# Reading a nanobody interface on a Marichromatium dehydrogenase

The target is a dehydrogenase from Marichromatium, possibly a single domain of it. The site lies mostly on β-strands, where arginines and acidic residues mingle with valines and leucines.

Target sequence: MQVSSYPWADALPLVARPSVGALLALCEENFARLARLAPDLSQLEGRRLSPHASGVDLVLEVESQTRYMTLLRLTYLFPTGEGGVRSDPDARLRAYHDARQLEVLELEQSLWSMRNGYAPPTLAHKWRANLFLAKWLNYCLGQGHCFLAARPAVSGATSPGRRLPICP

Starting nanobody (VHH) sequence: QLQLVESGGGLVQPGGSLRLSCEASLFTIIGRDMGWYRQAPGKQRELVAYIDYLGSTTYADSVKGRFTISRDNAKNTVYLQMNSLRPEDTAIYYCAKAFSIGGRILVQYWGKGTPVTVSS

In silico complex, binder last:
């Protein structure tokens, strides 16, 4: 099933032209948005599901953790009929904990893609990807999505000795 | 468009071996779940082997100890090494890009399939 537009698409028109400083500010804002979505991101592990009544579920998966960064993937799963699913959007991200910056490594969505590999992204490509991510993260927060590290009964990913985080 | 292309199937005698290959294009297999399924005539498609995004592997009981799934990230390719083949392994083998969550596997994309026939 193709997606002709996203629910957050209408927020595009009023964005100033990018500069390096504007991009850095946007990446800091996206880190903050991700921190609201996943309050103890540095303690998450594995693959986590945030279901939604619409049937479009959000998935966060942790690829690696170090003291300095989390490498993760964020994915919307769209039902395709016949029991299948498609990932749209699908983003691979690096969160830098000390710098409080979020880097978009890959972004797949129905209208265009940004991938690491054959050429470095331009400032404009980075801006477009980070703006898309900002709107998508805001949409996810508005839908009530949340990923908590400490789940006593369901997940095998439990962080001892911390007060349970609360999503906004 | 994302593609999965299987190769390496064919005719083999019982007790023989084959190595199936699945080359992915337009996405990287790094950080992704991948699987091998098979479908014998008149039967439903069944999971044979699975490798998750962290590299952990699982197998159907009927092939455990005989088949090995692996990946080569540099070649963007997933393999199925099939040893000690039996006539009941005869099927079309499909590579799949998949997603395991909540104890279930959801297939996102299928390859075209490669036939494997095991007979004397």
């Amino acid at each position: 099933m193709q997606v002709s537009s996203y629910p957050w698409a209408d927020a595009l028109p009023l964005v100033a032209r990018p500069s390096v400083g504007a991009l850095l500010a946007l990446c800091e804002e996206n880190f903050a948005r991700l921190a609201r979505l996943a309050p103890d991101l540095s303690q998450l592990e594995g693959r986590r599901l945030s279901p939604h009544a619409s049937g479009v579920d959000l998935v966060l998966e942790v690829e690696s953790q170090t003291r300095y960064m989390t490498l993760l993937r964020l994915t919307y799963l769209f039902p395709t009929g016949e029991g299948g699913v498609r990932s749209d959007p699908d983003a691979r991200l690096r969160a830098y904990h000390d710098a409080r910056q979020l880097e978009v490594l890959e972004l797949e969505q129905s209208l265009w893609s940004m991938r690491n590999g054959y050429a470095p992204p331009t400032l404009a490509h980075k801006w477009r990807a980070n703006l898309f991510l900002a709107k998508w993260l805001n949409y996810c927060l508005g839908q009530g999505h949340c990923f908590l590290a400490a789940r006593p009964a369901v997940s095998g990913a439990t962080s001892p000795g911390r007060r349970l985080p609360i999503c906004p | 468009q994302l593609q999965l292309v299987e190769s390496g199937g064919g005719l083999v005698q019982p007790g023989g071996s084959l190595r199936l290959s699945c080359e992915a294009s337009l996405f990287t297999i790094i950080g992704r779940d991948m699987g091998w399924y098979r479908q014998a005539p008149g039967k439903q498609r069944e999971l044979v082997a699975y490798i998750d995004y962290l590299g952990s592997t699982t197998y159907a009981d009927s092939v455990k100890g005989r088949f090995t799934i692996s990946r080569d990230n540099a070649k963007n390719t997933v393999y199925l090494q099939m040893n000690s083949l039996r006539p009941e392994d005869t099927a079309i083998y499909y590579c799949a890009k998949a997603f395991s969550i909540g104890g279930r596997i959801l297939v996102q994309y299928w390859g075209k399939g490669t036939p494997v026939t095991v007979s004397s």

Numbering runs sequentially along each chain, without an antibody scheme. All structures here are computed, so every effect on binding is a prediction rather than a measurement. Each design makes one edit to the parent, the best design so far.

## The binder's CDR3 and CDR1 loops

The binder's Gln108, in CDR3, hydrogen-bonds to target Ser87. Does Q108Y help or harm binding?

Prediction: It harms, badly. No reliable bound structure emerges, so we can only infer that a bulky ring suits this polar contact poorly.

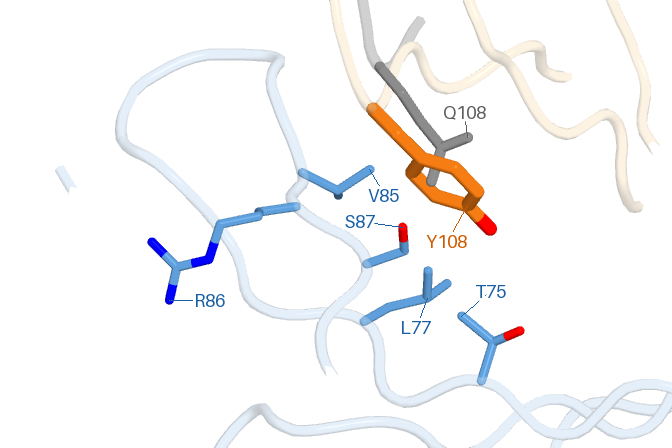
Q108Y near target Val85, Arg86 and Ser87, with the old side chain gray, the new one orange and target residues blue. Dashes in these pictures mark polar contacts in a single prediction; a bond that most other predictions lack is treated as absent in the text.

What's the verdict on Q108H, which offers target Ser87 a small polar ring in place of glutamine's amide?

Prediction: Unfavourable, with weaker binding. The binder's placement is uncertain. Histidine can form hydrogen bonds, but perhaps not at the angles open to flexible glutamine.

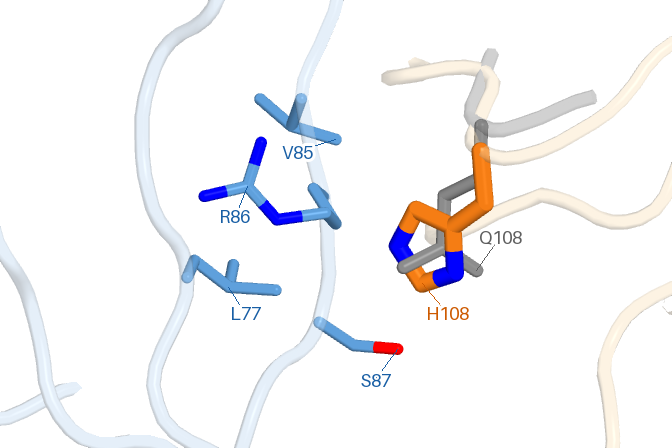
Q108H beside target Leu77, Val85, Arg86 and Ser87.

In CDR1, Arg32 forms a salt bridge with target Asp90 and rests against the like-charged target Arg73. Before we order R32G, does it hurt binding?

Prediction: Yes, binding suffers greatly. The model finds no convincing complex. Losing the salt bridge and packing probably outweighs any relief from repulsion, and glycine may loosen the loop.

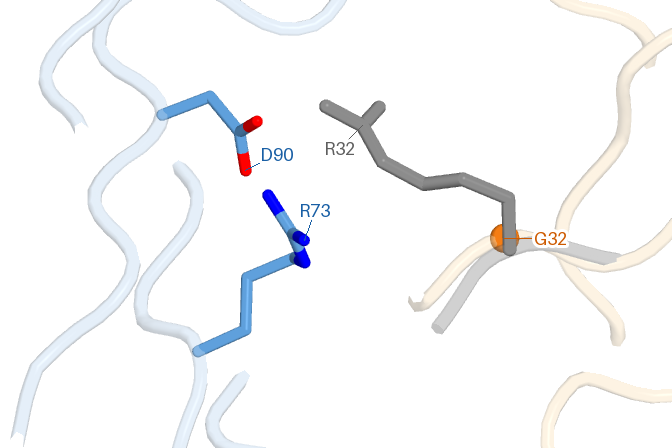
R32G laid onto the parent's pose, with target Arg73 and Asp90.

Return to binder Gln108 and its bond to target Ser87. Is Q108W harmful or helpful?

Prediction: Very harmful, apparently. Again there is no dependable pose. All three rings lose, the larger two most heavily, which suggests crowding.

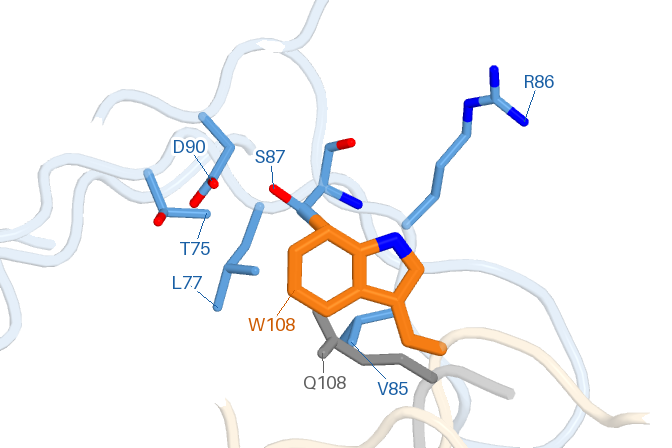
Q108W among target Thr75, Leu77, Ser87 and Asp90.

Leu26, in CDR1, hydrogen-bonds through its backbone to target Arg115. True or false: L26R would outperform the parent?

Prediction: False, the two would roughly tie. Arg26 only grazes Arg115, while binder Val107 gains a backbone-to-backbone hydrogen bond with target Val85. These changes may offset each other, and the parent keeps leucine.

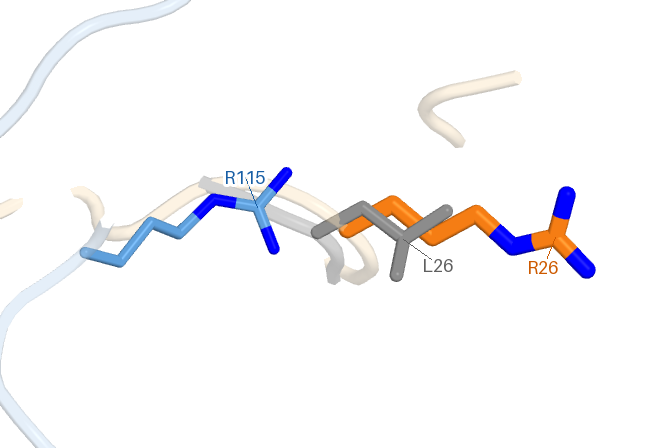
L26R next to target Arg115.

## CDR2 and CDR3 along the strands

Tyr53, in CDR2, lies against target Arg47 and Glu61 and hydrogen-bonds to the target backbone at Gly46 and Arg47. Plainly, does Y53K help or harm?

Prediction: It harms, severely. The binder cannot be placed with confidence. Lysine might pair with Glu61, but it gives up the ring's broad surface and may repel Arg47.

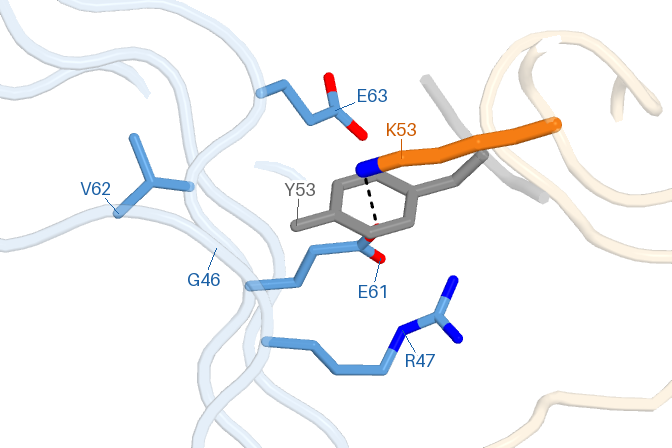
Y53K beside target Gly46, Arg47 and Glu61.

What's the verdict on Q108E, which turns the amide bonded to target Ser87 into a carboxylate?

Prediction: Favourable, and binding improves greatly. This design becomes the parent. Glu108 bonds to both the side chain and backbone of Ser87 and nestles against target Val85, Arg86 and Ser87. Binder Thr28 gains a hydrogen bond to target Glu106, and binder Phe99 trades contact with target Val59 for Ser87. Glutamate probably succeeds by keeping glutamine's shape while accepting hydrogen bonds more strongly, next to a positive arginine.

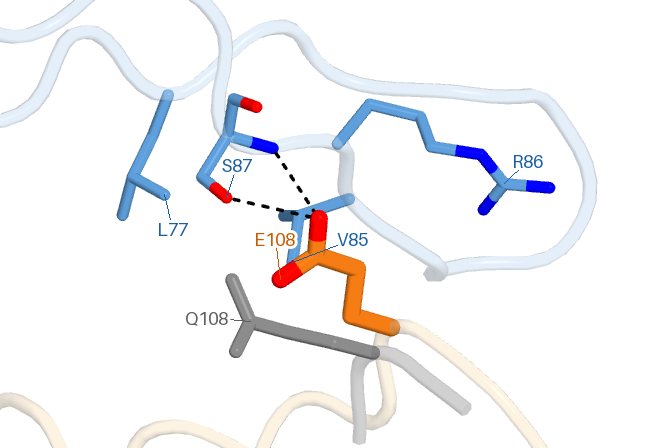
Q108E against target Val85, Arg86 and Ser87.

The binder's Leu106, in CDR3, leans on target Val85. If L106Y goes on the order sheet, does it hurt binding?

Prediction: Yes, binding suffers. Tyrosine still touches Val85, but the bond from binder Thr28 to target Glu106 disappears. The larger side chain may shift how the binder sits.

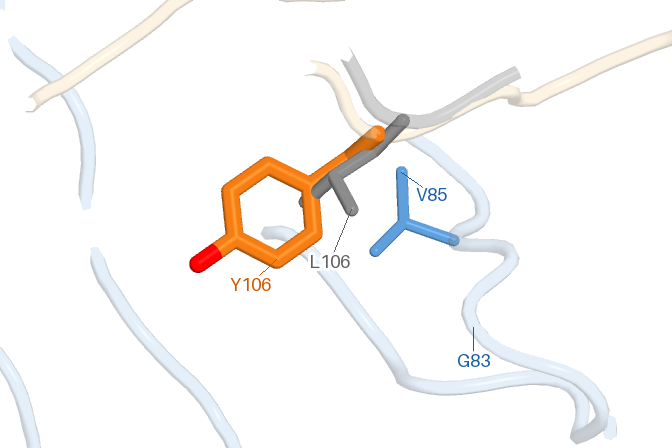
L106Y with target Gly83 and Val85.

Binder Glu108 lies along target Val85 to Ser87, hydrogen-bonded to the serine. Is E108M harmful or helpful?

Prediction: Harmful, apparently. Methionine keeps only the Val85 contact. Binder Phe99 moves from target Ser87 back to Val59, and binder Tyr53 swaps its bond to the target backbone at Gly46 for one at Val62. The likely cost is the lost hydrogen bonding to Ser87.

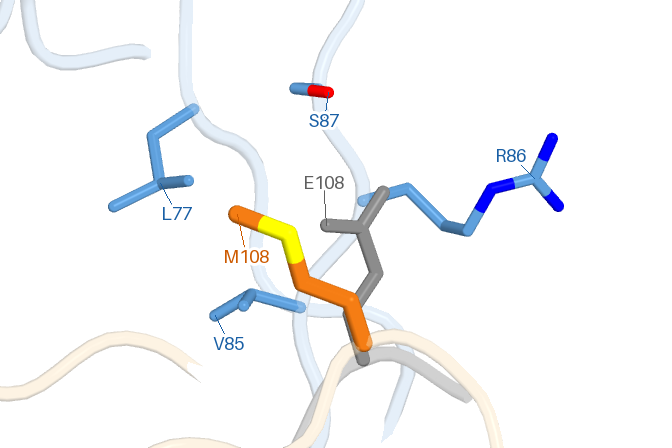
E108M near target Leu77, Val85 and Ser87.

The parent's Tyr53 covers target Gly46, Arg47 and Glu61, bonding to the backbone of the first two. True or false: Y53A would outperform the parent?

Prediction: False, it would fall far short. Alanine scarcely reaches Arg47 and Glu61, and the hydrogen bonds vanish. Binder Thr28 also releases target Glu106, while binder Phe99 exchanges target Ser87 for Val59. A methyl group seems too small to cover this patch.

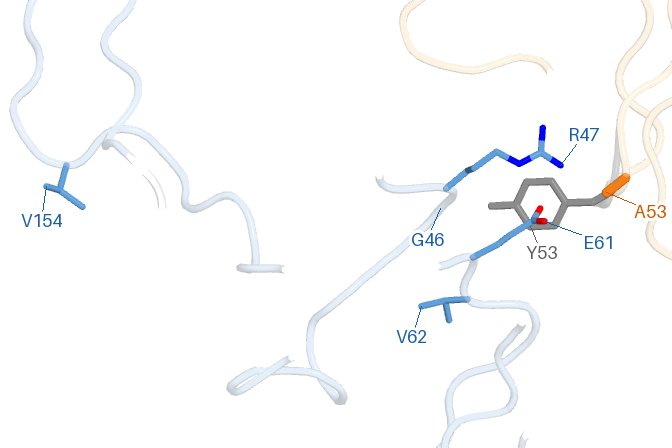
Y53A with target Gly46, Arg47 and Glu61.

Y53E replaces that same ring, lying over target Arg47 and Glu61, with an acid. Does it help or harm?

Prediction: It harms, by a wide margin. No trustworthy pose results. Repulsion from Glu61 is possible, but since lysine and alanine also fail, the missing ring is the simpler explanation.

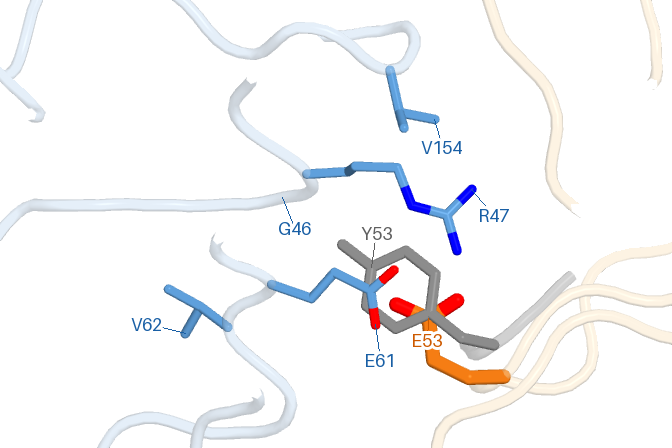
Y53E laid onto the parent's pose, near target Gly46, Arg47 and Glu61.

Back at binder Leu106, resting on target Val85, what's the verdict on L106F?

Prediction: Unfavourable, with weaker binding. As with tyrosine, the Val85 contact survives and binder Thr28 loses its bond to target Glu106. That points to the ring's bulk or shape, rather than tyrosine's hydroxyl.

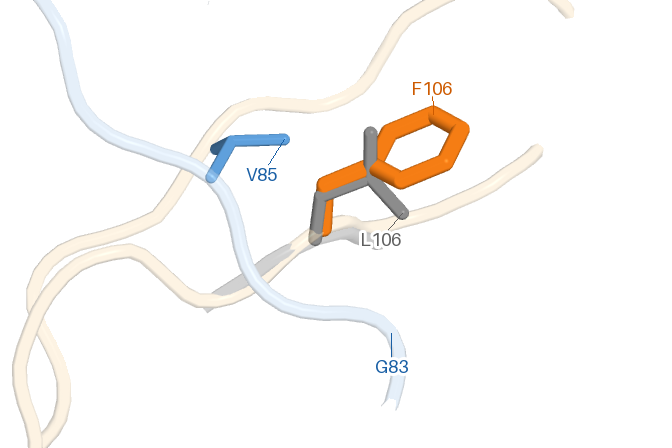
L106F beside target Gly83 and Val85.

E108T puts a hydroxyl-bearing side chain where glutamate bonds to target Ser87. Before ordering it, should we expect it to hurt?

Prediction: Yes, binding suffers heavily. The bound arrangement is too uncertain to read. Threonine is short, branched and uncharged, so it probably cannot reproduce glutamate's reach or bonding.

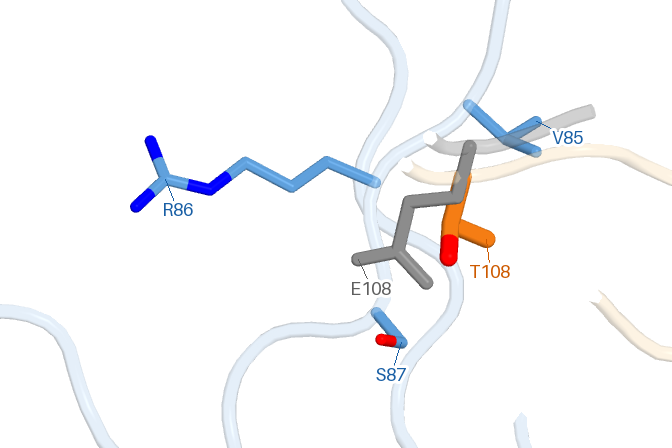
E108T near target Val85, Arg86 and Ser87.

## CDR1 and CDR2 among the charged residues

Ile30, in CDR1, makes a backbone hydrogen bond to target Arg73. Is I30R harmful or helpful?

Prediction: Helpful, apparently. The edit joins Q108E in the parent. Arg30 keeps the backbone bond and adds a salt bridge with target Glu106, which may outweigh the nearby positive charge of target Arg92.

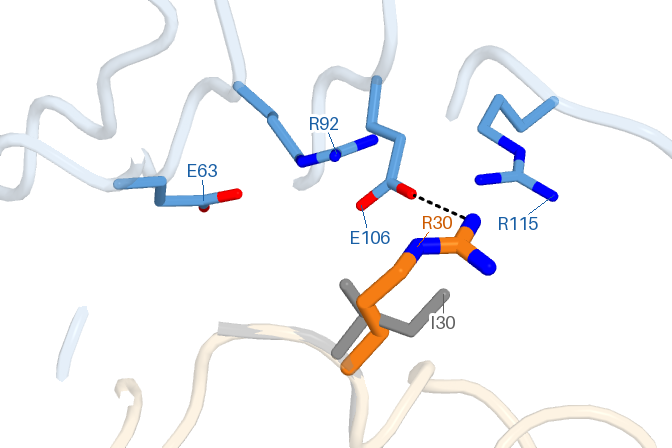
I30R among target Glu63, Arg92, Glu106 and Arg115.

Binder Tyr53 bonds to the target backbone at Gly46 and Arg47, and rests on both residues and Glu61. True or false: Y53F would outperform the parent?

Prediction: True, it would, and the edit is kept. Phenylalanine loses the hydrogen bonds but retains the packing. The ring appears to be what matters, and the hydroxyl's bonds may not repay the cost of shedding water.

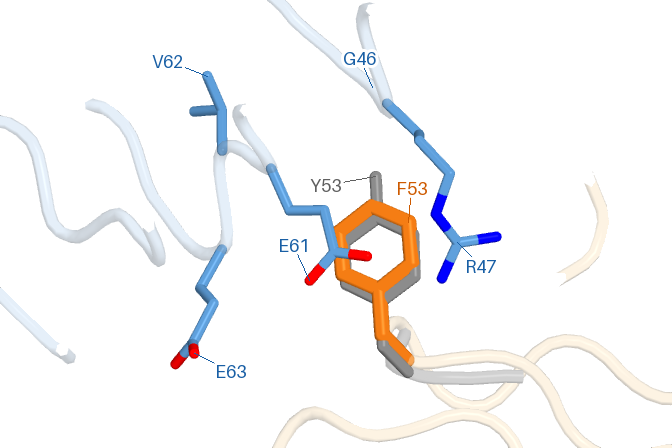
Y53F against target Gly46, Arg47 and Glu61.

## The whole interface

The best design combines I30R, Y53F and Q108E, and is predicted to bind far better than the start, with a confidently modelled interface.

Final sequence: QLQLVESGGGLVQPGGSLRLSCEASLFTIRGRDMGWYRQAPGKQRELVAYIDFLGSTTYADSVKGRFTISRDNAKNTVYLQMNSLRPEDTAIYYCAKAFSIGGRILVEYWGKGTPVTVSS

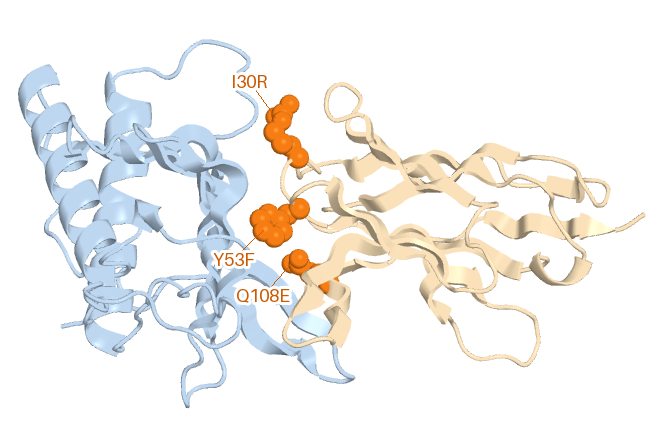
The final complex, with the target pale blue, the binder pale orange and the I30R, Y53F and Q108E side chains as orange spheres.

So what does this target want? The predictions favor glutamate at binder position 108, hydrogen-bonded to target Ser87, and an aromatic ring at 53, preferably phenylalanine, over target Gly46, Arg47 and Glu61. At binder position 106, they prefer leucine against target Val85.

In CDR1 they favor Arg32, paired with target Asp90, and Arg30. The reason for Arg30 is less secure, because in the final model it lies against target Arg92 without the Glu106 salt bridge. Binder position 26 accepts leucine or arginine. Binder Asp33, Phe99 and Tyr109 also contact the target, though no edit tests them.

The predictions argue against rings at binder positions 106 and 108, methionine or threonine in place of Glu108, a tiny or charged side chain at 53, and glycine at 32.